Changes to a minibinder against a Nitriliruptor protein tyrosine phosphatase

A tryptophan, with its broad aromatic ring, is the most distinctive residue of the site examined here on a protein tyrosine phosphatase from Nitriliruptor sp. It lies on a helix flanked by strands and by a loop at the end of the chain. All structures and binding effects described here were predicted, and none was measured.

Target sequence: MSSFEDLSADLESHHIEGYTVHGNIPFSIPLVSHIAGNLWTGGCRDGVELPHDFAYVVSLYPWERYVLGPDTERVERRMWDSDEPLGTGQQVYEIAGWSLAAIRDGKTLIHCQAGLNRSSLVAGLAMVLSGVPAAHAIEVLRERRSQAVLCNRSFEDWLRRADAGPVL

Starting binder, 85 residues: MTAIKLVRRYDDLVEEFKSDEIDFEELKEKLLELVREMVDEEEFEVIEDYFEKKAKEAGGDKQKILEVIEAAFATAIILFANKNR

The binder initially laid helix 4 along the target helix carrying Trp98, while helix 1 reached the target's strands. There, binder Arg8 and Asp11 formed salt bridges with target Glu73 and Arg77, respectively. A script chose the changes, and each trial was made on, and compared with, the best design so far.

Trial 1. V7T/I77V altered binder Val7 in helix 1 and Ile77 in helix 4. Both rested against target Trp98, and Ile77 also covered target Gly97. Given these changes, the model expected greatly diminished binding. No reliable binding arrangement emerged. Threonine adds a hydroxyl and valine is shorter than isoleucine, so either may have weakened the nonpolar cover over the ring.

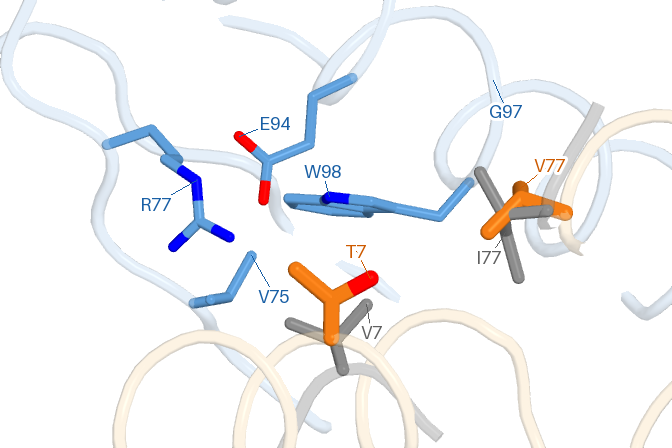
V7T/I77V near target Gly97 and Trp98, with old side chains in gray, new ones in orange and target residues in blue. Each close-up shows one of several predicted models, with close polar atoms joined by dashes; some don't hold up in repeat predictions, and the text doesn't count them.

Trial 2. T75F/I77L replaced binder Thr75, which lay against Pro166 and Leu168 of the target's terminal loop, and Ile77, over target Gly97 and Trp98. The predicted outcome was a large loss of binding, with the binder's position left uncertain. The phenyl ring may have crowded the loop, or leucine's different branching may have fitted Trp98 poorly.

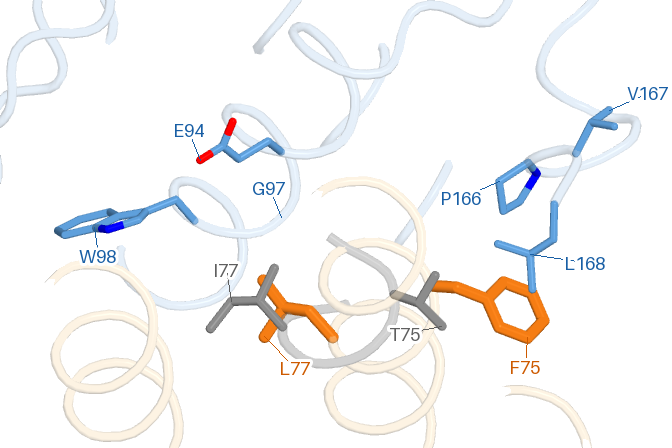
T75F/I77L near target Gly97, Trp98, Pro166 and Leu168.

Trial 3. A81S changed a binder alanine, late in helix 4, that sat against target Leu100 and Ala101 and made a backbone hydrogen bond to target Arg104. Predicted binding deteriorated, and the complex could not be modelled with confidence. Serine is barely larger than alanine, so its polarity or weaker preference for helices was a likelier cause than bulk.

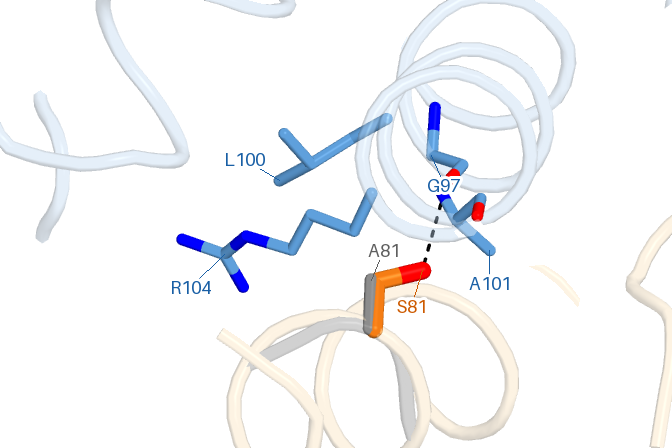
A81S near target Leu100, Ala101 and Arg104.

Trial 4. V7H/F73Y/I77F changed binder Val7 and Ile77, both on target Trp98, along with Phe73, which only grazed target Glu94 and Trp98. The direction of predicted binding was steeply downward, and no dependable placement was found. Rings at positions 7 and 77 may have been too large for space that aliphatic side chains had filled, although the tyrosine's contribution could not be separated.

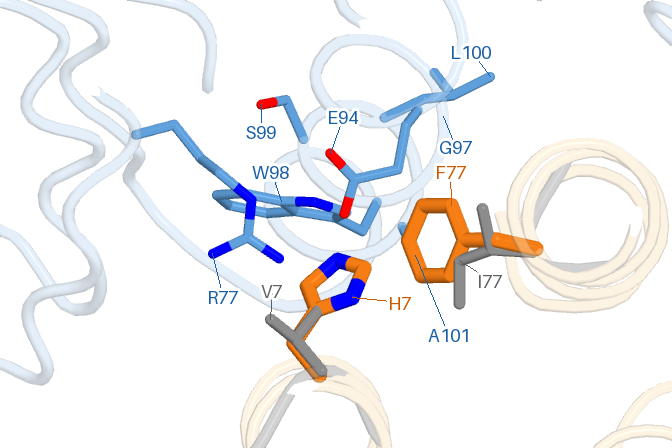
V7H and I77F near target Gly97 and Trp98, with the variant laid onto the earlier design's pose.

Trial 5. A3L/T75Y enlarged binder Ala3, which touched target Ala101 from helix 1, and Thr75, beside target Pro166 and Leu168. With this pair, the model expected much weaker binding and gave no trustworthy complex. Either larger side chain could have held the binder away from the surface.

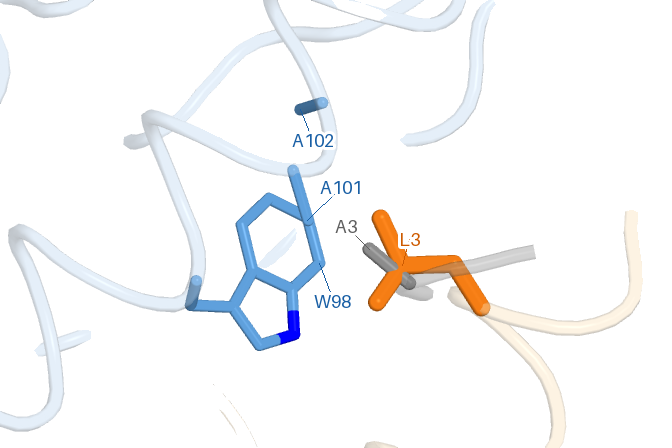
A3L near target Trp98, Ala101 and Ala102.

Trial 6. Y10Q/Y50L/A81T involved three binder helices. Tyr10 brushed target Arg77 and Glu94, Tyr50 in helix 3 leaned on target Leu168, and Ala81 met target Leu100, Ala101 and Arg104. The computed outcome was a large loss of binding, without a settled position for the binder. Threonine brought a hydroxyl to the same nonpolar spot as serine had, but removing the tyrosine rings could have mattered as much.

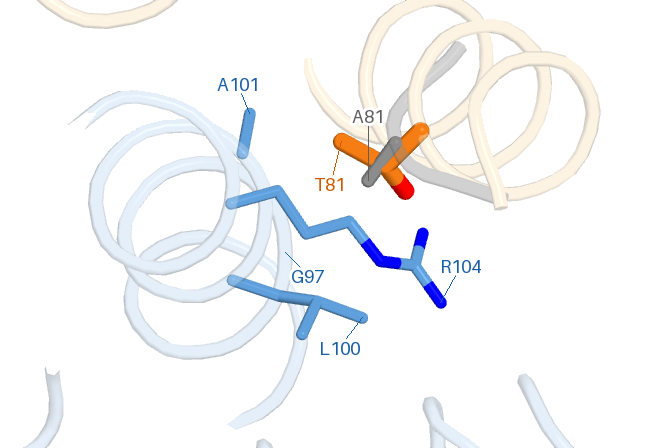
A81T near target Leu100, Ala101 and Arg104.

Trial 7. V46I lengthened a binder valine in helix 3 that had no consistent contact with the target. Predicted binding remained comparable. The isoleucine just reached target Leu168, probably too lightly to matter. The change was not kept, and the starting binder remained the best design so far.

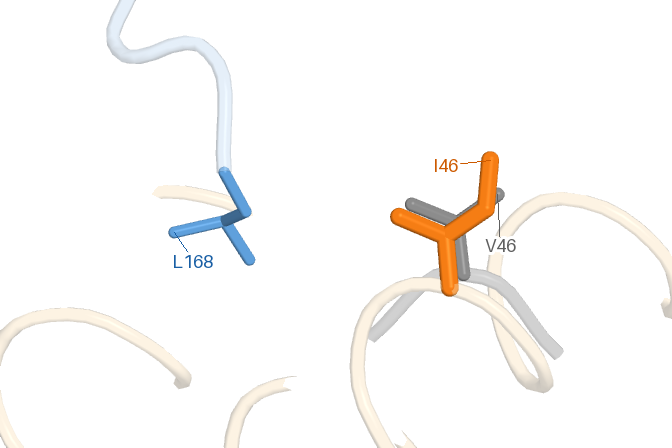
V46I near target Leu168.

Trial 8. A71Y/T75W/N82L changed three residues of binder helix 4. Ala71 skimmed target Gln90 and Leu168, Thr75 lay on target Pro166 and Leu168, and Asn82 hydrogen-bonded to target Arg104. The prediction moved sharply downward, and the arrangement of the complex was unresolved. Bulky rings beside the target's loop were a plausible cause, as was leucine's lack of a hydrogen-bonding side chain.

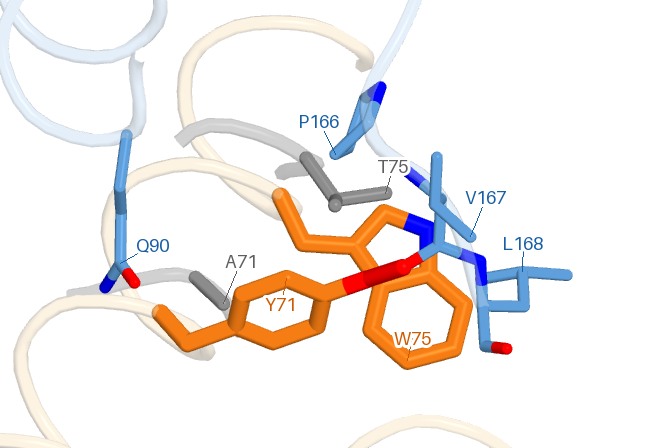
A71Y and T75W near target Gln90, Pro166 and Leu168.

Trial 9. E70R/T75F/I78F replaced binder Glu70, Thr75 and Ile78. Glu70 hydrogen-bonded to target Gln90 and lay against the like-charged target Glu94, Thr75 met the terminal loop, and Ile78 touched target Leu129. Given these changes, the model expected diminished binding and could not place the binder reliably. Arginine should have removed the repulsion, but crowding by the phenylalanines may have outweighed any benefit.

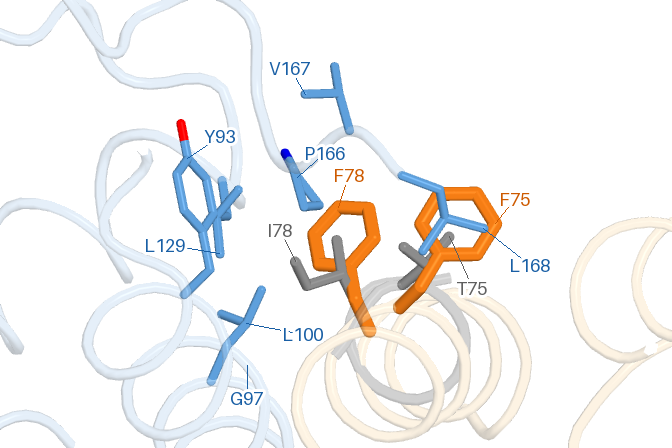
T75F and I78F near target Tyr93, Leu129, Pro166 and Leu168.

Trial 10. A74L enlarged a binder alanine in the middle of helix 4 that sat against target Glu94. The predicted outcome was a large loss of binding, and no credible complex was obtained. Because this change was made alone, it suggested that the two helices approached too closely here to admit a leucine.

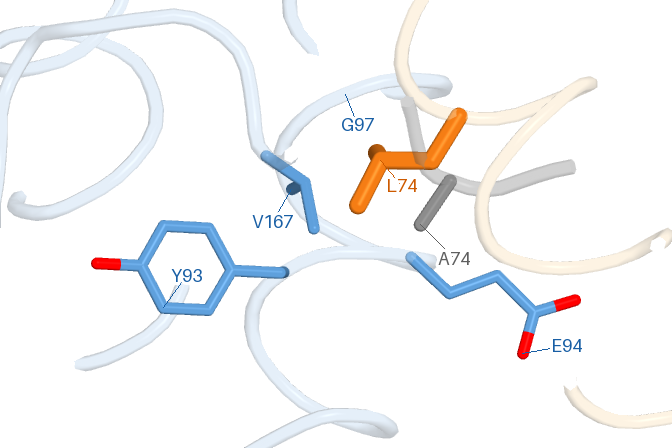
A74L near target Tyr93, Glu94 and Gly97.

Trial 11. K5E/N82Q changed binder Lys5 in helix 1, which had no steady target contact, and Asn82, which hydrogen-bonded to target Arg104. Predicted binding improved, and this variant became the best design so far. Glu5 likewise made no steady contact. Gln82 made a backbone hydrogen bond to Arg104 and also bonded to the backbone of target Leu129 and Ala164. Glutamine's extra methylene plausibly brought its amide within reach of those groups, though neither change was tested alone.

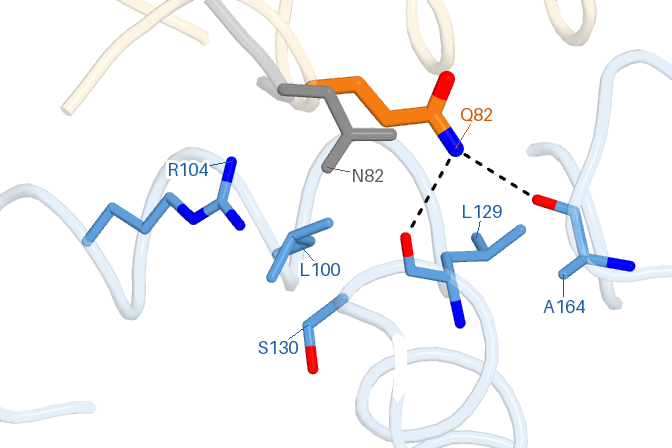
N82Q near target Arg104, Leu129 and Ala164.

Trial 12. V46I/E70L/F80W changed binder Val46, Glu70 and Phe80. Glu70 lay against target Gln90 and near the negative charge of target Glu94. Val46 had no steady contact, nor by this stage did Phe80, which had originally touched target Ala101. Predicted binding moved upward, and all three changes were carried forward. Leu70 nestled against target Gln90, Gln91 and Glu94, Trp80 rested on Ala101, and Ile46 grazed target Leu168. Binder Ala3 lost its contact with Ala101, and binder Glu67 its backbone hydrogen bond to Gln90. Since V46I alone had made little difference, the gain probably came from replacing charge repulsion with packing at position 70, from the larger ring at 80, or from both.

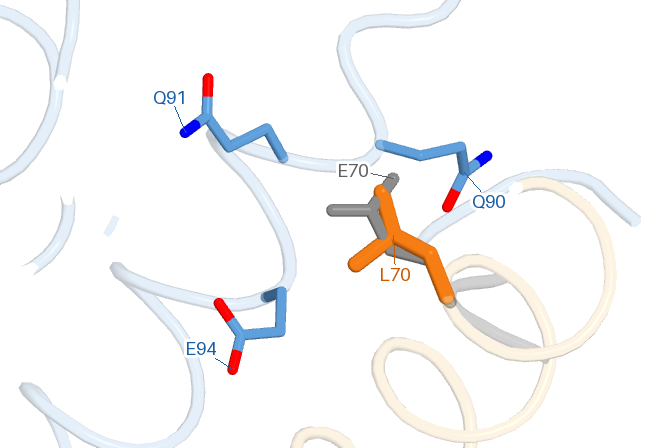
E70L near target Gln90, Gln91 and Glu94.

Trial 13. N84R replaced a binder asparagine, in the loop after helix 4, that only brushed target Arg104. Given this change, the model expected improved binding, and the variant became the best design so far. Arg84 made a backbone hydrogen bond to Arg104, and binder Leu79 came to rest on target Pro166. Two arginines offer no charge attraction, so the gain may have reflected better seating of the end of helix 4.

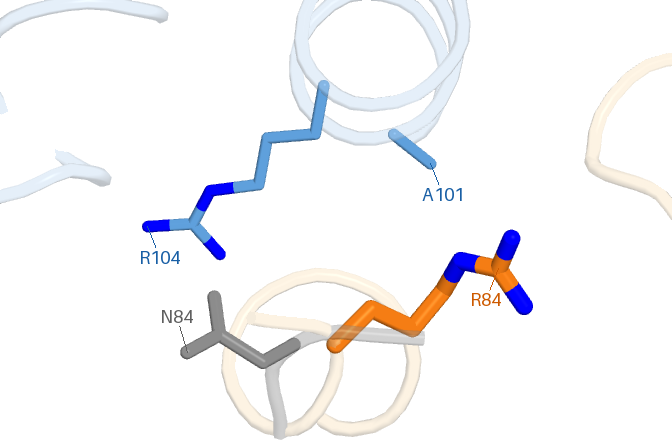
N84R near target Ala101 and Arg104.

Trial 14. A81H put an imidazole in place of binder Ala81, which still lay against target Leu100 and Ala101 with its backbone bond to Arg104. The computed outcome was a large loss of binding, with no well-defined complex. Histidine is both bulky and polar, and probably suited this close, nonpolar contact on neither count.

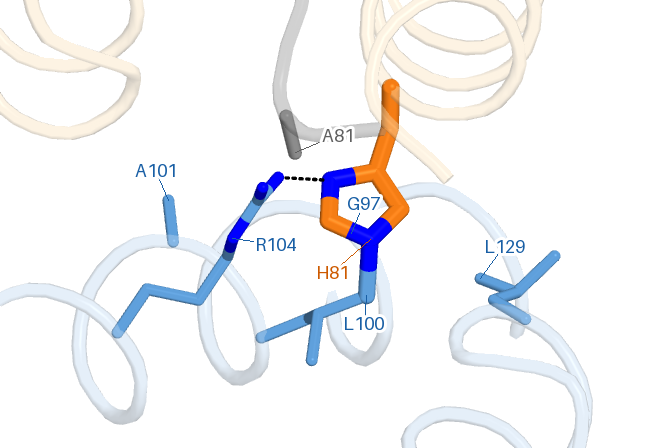
A81H near target Leu100, Ala101 and Arg104.

Trial 15. R8H/A81I changed binder Arg8, the salt-bridge partner of target Glu73, and Ala81, beside target Leu100, Ala101 and Arg104. Predicted binding deteriorated. His8 scarcely reached Glu73, while Ile81 pressed on the same neighbours as alanine but lacked the backbone bond to Arg104. Binder Ile4 shifted from target Val75 to Glu73, and binder Val7 gained contact with Val75. Binder Ala74 and Thr75 lost touch with target Tyr93 and Pro166, respectively. The missing salt bridge, displacement by the larger isoleucine, or both could explain the decline.

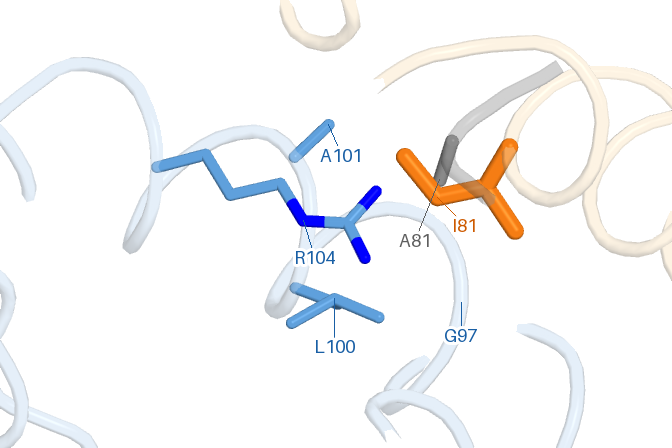
A81I near target Leu100, Ala101 and Arg104.

Trial 16. A81Y placed a phenol ring where binder Ala81 met target Leu100, Ala101 and Arg104. The direction of predicted binding was strongly downward, and the binder's placement was uncertain. The ring probably could not fit between the helices. Together with the other variants at this position, it pointed to a need for both small size and nonpolar character.

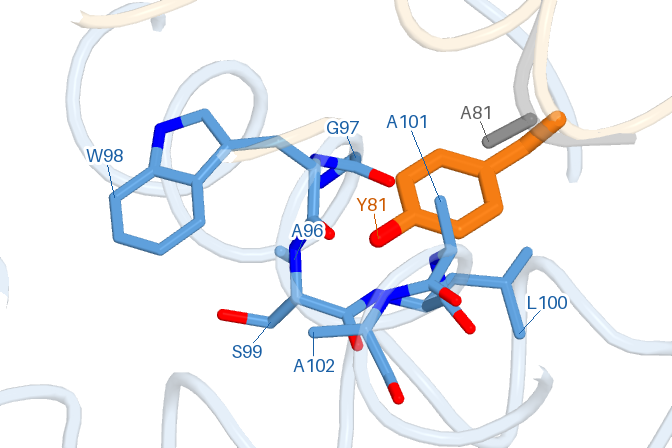
A81Y near target Gly97, Leu100 and Ala101, with the variant laid onto the earlier design's pose.

The best design overall came from trial 13 and carried K5E/V46I/E70L/F80W/N82Q/N84R. Its interface was modelled with confidence, and its predicted binding was far better than that of the starting binder.

Final binder: MTAIELVRRYDDLVEEFKSDEIDFEELKEKLLELVREMVDEEEFEIIEDYFEKKAKEAGGDKQKILEVILAAFATAIILWAQKRR

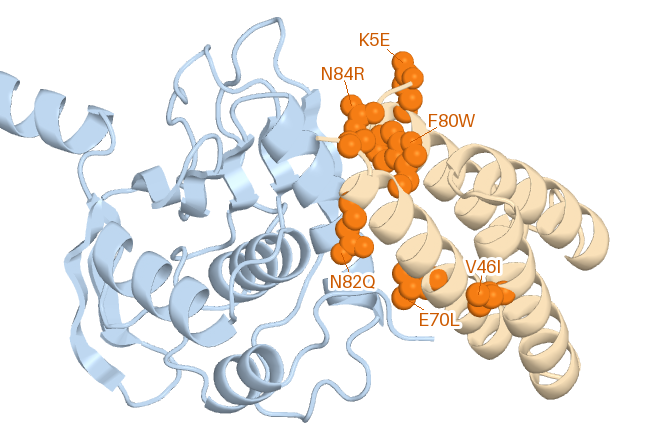
The whole final complex, with the target in pale blue, the binder in pale orange and side chains that differ from the start as orange spheres.

Against this target, the predictions favored a close-fitting nonpolar centre on binder helix 4. The clearest evidence was for alanine at 74, against target Tyr93 and Glu94, and at 81, against target Leu100 and Ala101. They also favored keeping binder Val7 and Ile77 on target Trp98, Thr75 on the target's terminal loop and Ile78 on target Leu129, although these were only changed in combinations. The best design retained binder Ile4 on target Tyr56 and Val75, Tyr50 on target Leu168, and the salt bridges from Arg8 and Asp11.

The predicted gains lay toward the ends of helix 4. They came with leucine in place of an acid at 70 near target Glu94, tryptophan at 80 over target Ala101, glutamine at 82 reaching the target's backbone, and arginine at 84 beside target Arg104. Only the last was tested alone. The predictions argued against added bulk at 74, against large or polar side chains at 81 and, less directly, against aromatic rings at 75 and any reshaping of the residues covering target Trp98.